The starting design was a nanobody set against a SPOR domain-containing protein from Methyloceanibacter. All structures and binding outcomes described here were predicted by computer, and none was measured.

The target sequence: MAEPATETEETQEPAEIAALDPVTLPPAANDGSTRYGIEIGSVAKRDELRPLWREYLTKHAALVAGLQPRRVRAPDNRWRLIAGPFANAQDAEGACSLFKRAERPCAATVYAGDAL

The starting nanobody: QVQLVESGGGVVQTGDSLMLSCTVSGHTLDIIVNGWFRQTPRKQREFVAAIYVVNGFAIYGNSVKGRFTVSRDNAKNMVYLRMNSLKPEDTAVYFCAVLKVGGTGASDPDNYAYWGQGTQVTVSS

Computed backbone of the complex, before any changes:
Amino acid sequence: MAEPATETEETQEPAEIAALDPVTLPPAANDGSTRYGIEIGSVAKRDELRPLWREYLTKHAALVAGLQPRRVRAPDNRWRLIAGPFANAQDAEGACSLFKRAERPCAATVYAGDAL
Amino acid sequence: QVQLVESGGGVVQTGDSLMLSCTVSGHTLDIIVNGWFRQTPRKQREFVAAIYVVNGFAIYGNSVKGRFTVSRDNAKNMVYLRMNSLKPEDTAVYFCAVLKVGGTGASDPDNYAYWGQGTQVTVSS
């Protein structure tokens, strides 16, 4: 039963898990379903996000293969790098386990924000 | 240490389908890519397919794209290669392999840390 993507917008679709923290969720995209992501970095300035993503693409390519980056402005005026999508929270948490084993930051969250 | 055992090889005819399996055991928590390679005598190992553990993203070698599908069953620690529309040039020993956290380049066999013993696939006319 491979439901490969119930409709990737060419690269983005679905997953879930119990480890989400809903009180800190960023603003979501506006479809009828929750899409999940992983926060994999936080920087002080918006223009630091692309270099951070480039570092992932060059030094951690296997962690981010097939993921698409988004940017989210946090309430403390920092910028968060979100990667995704994941179909459920469990898949996002599983991905975070691998990021942490590679000594990279990761927290499951909503796949929100603007394209990087 | 990681142990890998391929199964499902055999002799088939042109146009047939075949599914290979790879049982992965041992220290599996830091595996980030499961790859399939194949080799014929006198040639370097050719990349066939890889699946990324993070999100199930898959990539394929040009000679098999559209005909082969790689998949993974996390609960069973099994990796599969379904091969459709087989051709005589698909005849080879097929190997599964793992790339661990810290590695890059899923199509380069030199980046893979552990390998299975291989299973023979022979496609006759």
């Amino acid at each position: 039963m491979a439901e490969p993507a119930t409709e990737t917008e060419e690269t983005q679709e679905p997953a879930e898990i119990a480890a989400l923290d809903p009180v800190t969720l960023p603003p979501a995209a506006n479809d009828g379903s929750t899409r999940y992501g992983i926060e994999i970095g936080s920087v002080a300035k918006r223009d630091e996000l692309r270099p951070l993503w480039r570092e992932y693409l060059t030094k951690h390519a296997a962690l981010v293969a097939g993921l698409q980056p988004r940017r989210v402005r946090a309430p403390d005026n920092r910028w968060r790098l979100i990667a995704g999508p994941f179909a459920n929270a469990q898949d996002a948490e599983g991905a975070c386990s691998l990021f942490k084993r590679a000594e990279r930051p990761c927290a499951a969250t909503v796949y929100a924000g603007d394209a990087l | 240490q990681v142990q890998l055992v391929e199964s499902g090889g055999g002799v088939v005819q042109t146009g047939d389908s075949l599914m290979l399996s790879c049982t992965v055991s041992g220290h599996t928590l830091d595996i980030i890519v499961n790859g399939w390679f194949r080799q014929t005598p006198r040639k370097q190992r050719e990349f066939v397919a890889a699946i990324y553990v993070v999100n199930g993203f898959a990539i394929y070698g040009n000679s098999v794209k559209g005909r082969f599908t790689v998949s993974r069953d996390n609960a069973k620690n099994m990796v599969y290669l379904r091969m459709n529309s087989l051709k005589p040039e698909d005849t080879a020993v097929y190997f599964c392999a793992v790339l661990k956290v810290g590695g890059t380049g899923a199509s380069d066999p030199d980046n893979y840390a552990y390998w299975g013993q291989g299973t023979q696939v022979t496609v006759s006319s």

Residues are numbered sequentially along each chain, without an antibody numbering scheme. The nanobody sat on a largely nonpolar patch formed by target helices and an adjoining loop, with CDR2 supplying most of the contacts. Its V54 lay against target L63, F86, A95 and L98, while its V53 also touched L98. Binder Y52 and F57 rested on the small target residues A62, A65 and G66, and binder N55 hydrogen bonded to the backbone of target A65 and leaned on L67. From CDR1, L29 met target R101, and I32 met target A62 and L63. From CDR3, V101 touched target A102.

The first variant combined I to L at position 32 with Y to F at position 52. The isoleucine had lain against target A62 and L63, and the tyrosine against A62 and A65. The pair was predicted to bind better and became the running best. Both new residues kept the same partners, and binder V54 now also reached target F99. Removing a hydroxyl beside two alanines may have suited that nonpolar surface, but the reshaped side chain at 32 could equally have been responsible.

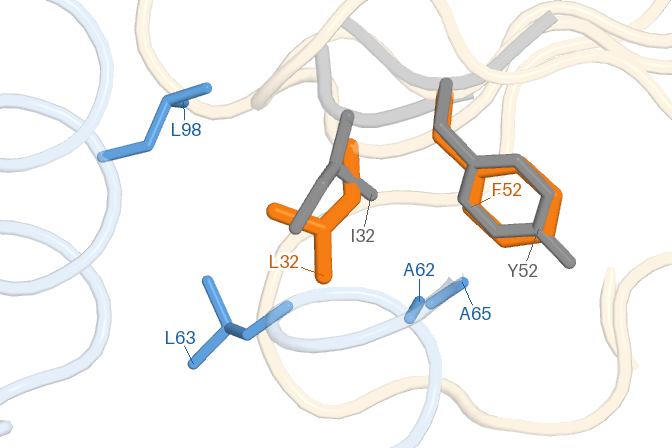
I to L at position 32 and Y to F at position 52 are shown near target A62, L63, A65 and L98, with old side chains gray, new ones orange and target residues blue. These views use one predicted model apiece and draw its polar contacts as dashes; the description keeps to bonds found in a majority of the models.

Next came L to V at position 32, together with T to D at position 104 in CDR3. The leucine had touched target A62 and L63, whereas the threonine had only grazed K59, H60 and A61. The predicted effect was positive, and both edits were carried forward. V32 kept A62 but gave up L63, and D104 made only a glancing contact with target T58. These contacts did not account for the gain, and the two edits could not be judged separately here.

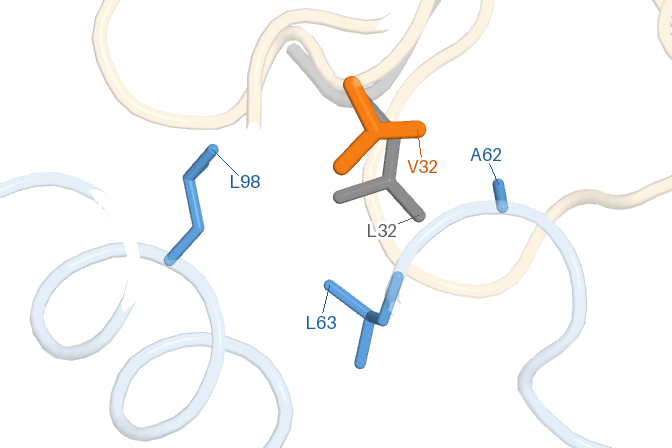
L to V at position 32 is shown with target A62, L63 and L98.

F to R at position 57 was then paired with D to T at position 104. The phenylalanine had covered target A65 and G66, and the aspartate had brushed T58. This variant was predicted to bind far worse and was set aside. Neither new residue held a stable contact, the nanobody shifted, and its V54 lost target L98 and F99. A flat ring can lie closely over alanine and glycine, which a flexible, charged arginine might do poorly, although losing the aspartate could also have mattered.

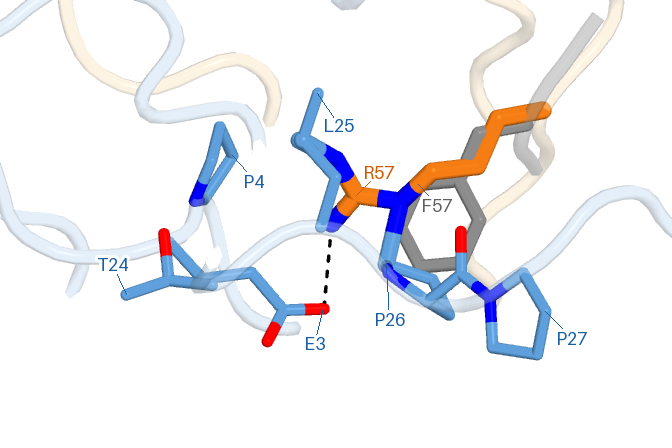
F to R at position 57 is shown with the old binder laid onto the new pose, alongside target E3, P4, T24, L25, P26 and P27.

A single edit followed, D to E at position 30, where the aspartate had made light contact with target L98 and R101. It was computed to be strongly unfavorable, and D30 stayed. The glutamate only skimmed R101. Elsewhere, binder V101 gained a contact with target R101, while binder V54 lost F99. Since the charge was unchanged, the extra methylene may have disturbed how the loops settled, though such small contact changes hardly explained so large an effect.

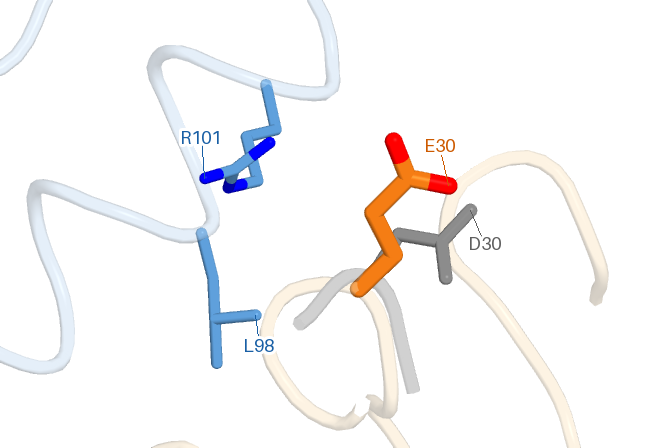
D to E at position 30 is shown beside target L98 and R101.

Another variant changed G to L at position 103, a CDR3 glycine that had scarcely met target A62. The edit was predicted to be helpful and joined the running best. The leucine itself made little more contact, but its neighbor D104 gained packing against target H60. In this design D104 also lay against A61 and hydrogen bonded to the backbone of target A61 and A62. Glycine allows a loop many conformations, so replacing it may have steadied CDR3 in a shape that presented the aspartate well.

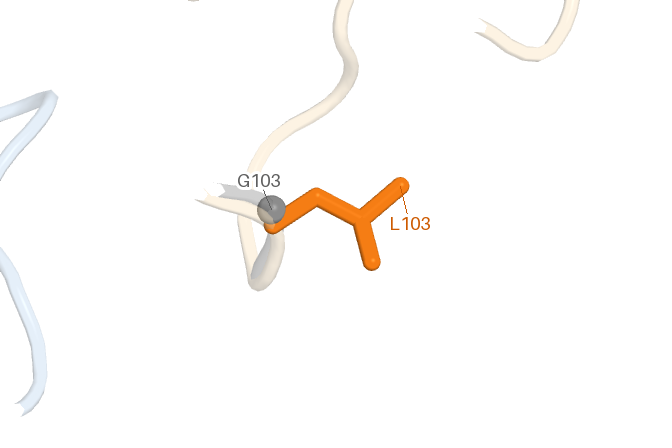
G to L at position 103 is shown, with no target residue near enough to be drawn.

V to L at position 32 was tried alongside G to D at position 105. The valine had touched target A62, and the glycine had no lasting target contact. The predicted effect was strongly negative, so neither edit was kept. L32 reached both A62 and L98, and D105 found no partner. Meanwhile, binder D104 lost its packing on target H60 and A61 and its hydrogen bond to A62. Leucine at 32 had been accommodated earlier, which pointed tentatively to a second acidic residue unsettling CDR3, but the pairing left the cause open.

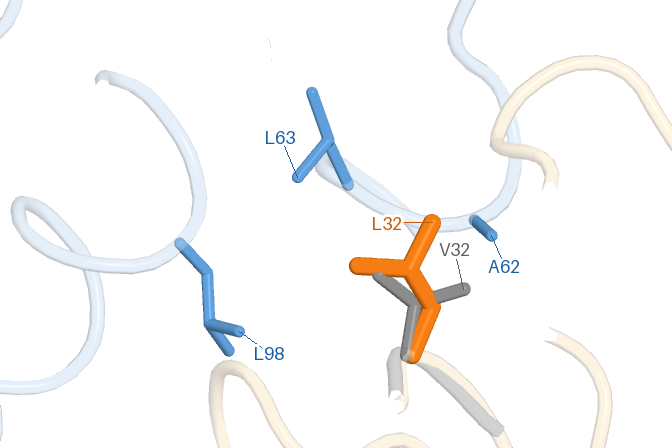
V to L at position 32 is shown among target A62, L63 and L98.

The following variant carried V to L at position 54 and F to H at position 57. The valine had nestled among target L63, F86, A95, L98 and F99, and the phenylalanine had rested on A65 and G66. Together the edits were computed to be highly unfavorable, and the running best stood. H57 kept both partners, but L54 lost F86 and F99. Contact with target L98 was also lost by binder V53 and gained by binder V32. The longer leucine may have fitted the hollow badly, and the more polar histidine may have added a cost of its own.

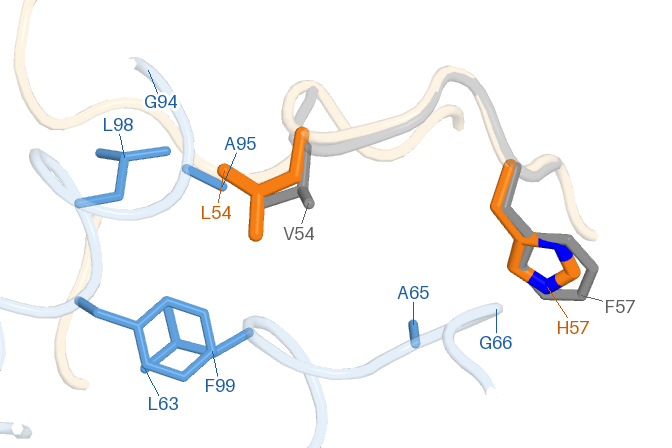
V to L at position 54 and F to H at position 57 are shown with the old binder laid onto the new pose, near target L63, A65, G66, G94, A95, L98 and F99.

V to L at position 54 was also combined with D to L at position 104. These edits replaced the valine in the target's hydrophobic cluster and the aspartate bonded to the backbone of target A61 and A62. The variant was predicted to bind much worse and was dropped. It had no reliable pose from which to read new contacts. A leucine side chain cannot form hydrogen bonds, so the pair plausibly disturbed a polar anchor and a nonpolar one at once.

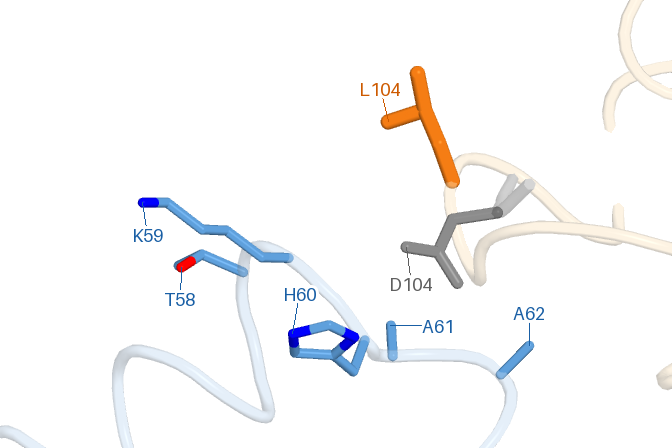
D to L at position 104 is shown with the variant laid onto the earlier design's pose, beside target T58, K59, H60, A61 and A62.

D to T at position 104 was then made alone. The aspartate had packed against target H60 and A61 while forming its backbone hydrogen bonds. The edit was predicted to be very harmful, and D104 was retained. Threonine kept none of those interactions and merely brushed target T58. Target A61 and A62 begin a helical stretch, where exposed backbone NH groups often welcome a carboxylate. Aspartate probably met that need in a way that a neutral hydroxyl could not.

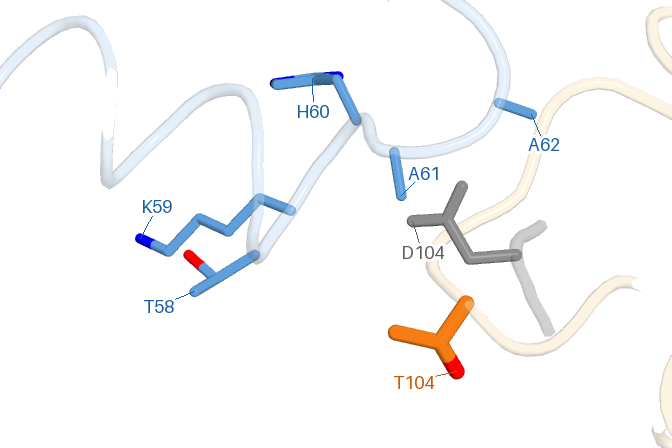
D to T at position 104 is shown next to target T58, K59, H60, A61 and A62.

L to K at position 29 came with D to E at position 104. The leucine had lain along target R101 and hydrogen bonded to it through its own backbone, and the aspartate had engaged target H60, A61 and A62. The predicted effect was sharply negative, leaving the running best unchanged. No trustworthy pose emerged. Lysine would put a positive charge near an arginine, and glutamate would carry the carboxylate farther out, so either edit might have been at fault.

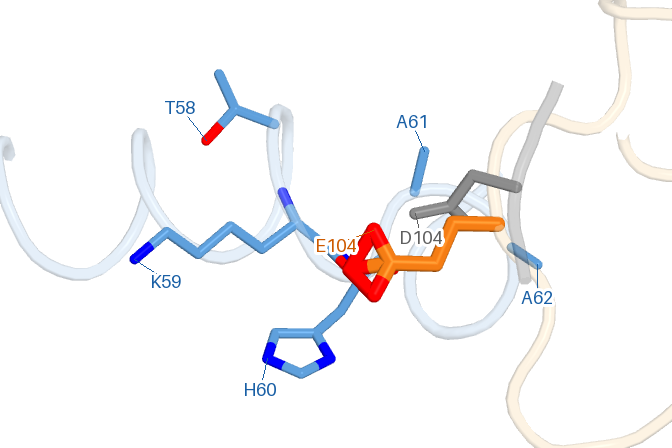
D to E at position 104 is shown with target T58, K59, H60, A61 and A62.

The next edit was V to Y at position 53, where the valine had rested against target L98. It was predicted to be harmless, with about the same binding, and was not carried forward. The tyrosine touched L98 only lightly. That a much larger residue could weaken this contact at no clear cost suggested that position 53 had room to spare and bore little of the interface.

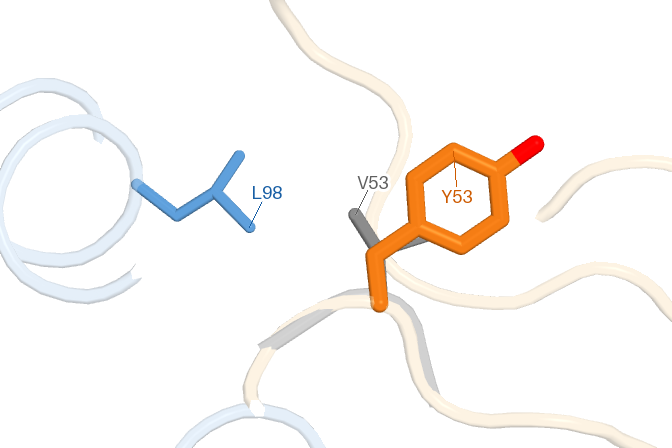
V to Y at position 53 is shown beside target L98.

Two aromatic residues were introduced together, by D to Y at position 30 and V to W at position 101. The aspartate had grazed target L98 and R101, and the valine had touched target A102. The combination was computed to be very unfavorable and was discarded. Its pose was too uncertain to assign contacts. Crowding against the target helix was one possibility, and trouble with longer side chains at 30 would agree with the glutamate result, but the tryptophan could not be excluded.

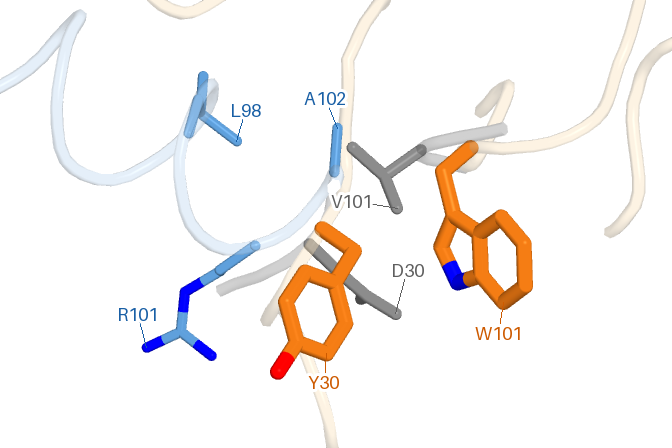
V to W at position 101 and D to Y at position 30 are shown with the variant laid onto the earlier design's pose, near target L98, R101 and A102.

L to S at position 29 was joined with F to L at position 52. The leucine had lain against target R101, and the phenylalanine across A62 and A65. This variant was predicted to bind far worse, and both edits were rejected. Again there was no dependable pose. Each edit shrank a nonpolar side chain, so lost packing was a reasonable explanation, though its division between the two sites was unknown.

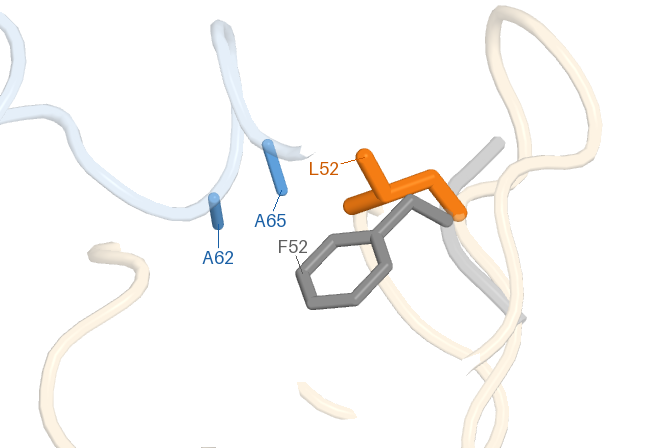
F to L at position 52 is shown with the variant laid onto the earlier design's pose, next to target A62 and A65.

V to L at position 54 was then made by itself, replacing the valine that contacted target L63, F86, A95, L98 and F99. The edit was predicted to be severely harmful, and V54 remained. Leucine kept the other partners but lost F86. As both residues are hydrophobic, shape was the likely difference, with the compact, beta-branched valine seating better. This edit could have been enough to explain both earlier variants that contained it, which left the effects of its companion edits unresolved.

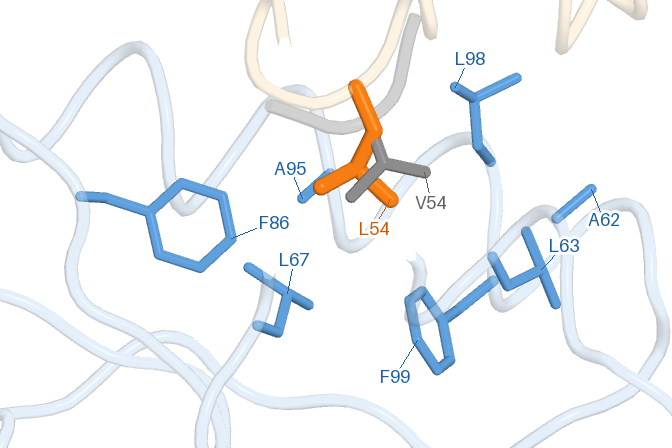
V to L at position 54 is shown among target A62, L63, L67, F86, A95, L98 and F99.

A further variant paired N to T at position 55 with V to N at position 101. The asparagine had bonded to the backbone of target A65 and leaned on L67, and the valine had touched target A102. The predicted effect was strongly negative, and neither edit was adopted. T55 lay against target G66 without the hydrogen bond, and binder N101 had no persistent contact. The nanobody shifted, its F52 leaving target A62 and A65 and its V54 exchanging L98 for L67. New contacts from binder L29 to target A102 and from binder N74 to the backbone of target G94 evidently did not compensate. Losing either the hydrogen bond or the small nonpolar contact may have let the pose slip.

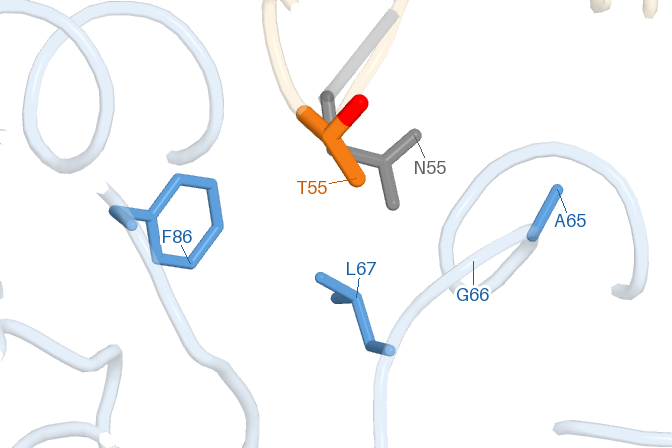
N to T at position 55 is shown with target A65, G66, L67 and F86.

The overall best was the design reached with G to L at position 103. It differed from the start in carrying V32, F52, L103 and D104, had a confidently modelled interface, and was predicted to bind far better than the starting nanobody.

Its sequence: QVQLVESGGGVVQTGDSLMLSCTVSGHTLDIVVNGWFRQTPRKQREFVAAIFVVNGFAIYGNSVKGRFTVSRDNAKNMVYLRMNSLKPEDTAVYFCAVLKVGLDGASDPDNYAYWGQGTQVTVSS

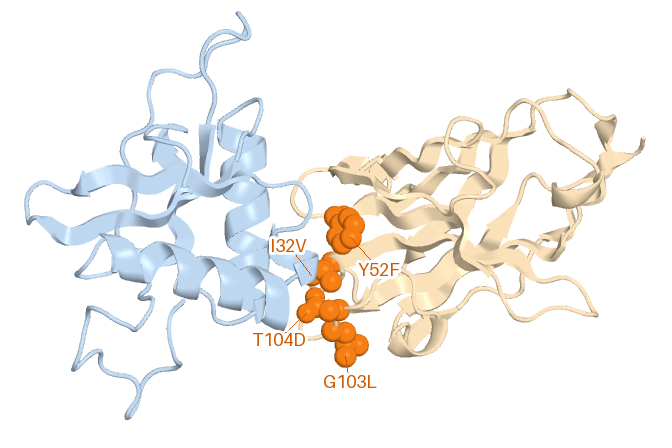
The whole final complex is shown with the target pale blue, the binder pale orange and the side chains that differ from the start as orange spheres.

For this target, the predictions most clearly favored two anchors on the binder. One was a compact valine at 54, seated among target L63, F86, A95, L98 and F99. The other was an aspartate at 104, hydrogen bonded to the backbone of target A61 and A62. Leucine was favored over glycine at 103, probably for its effect on the loop, and aspartate over glutamate at 30. Position 53 accepted either valine or tyrosine.

With less certainty, because these positions were only edited in pairs, the predictions favored phenylalanines at binder 52 and 57 over the target's alanine and glycine surface, and asparagine at 55 for the backbone of target A65. The same caution applied to leucine at 29 against target R101 and to small nonpolar residues at 32 and 101. Above all, the predictions argued against lengthening the side chains at 30 and 54 or giving up the aspartate at 104, since even conservative-looking edits at this interface carried large computed costs.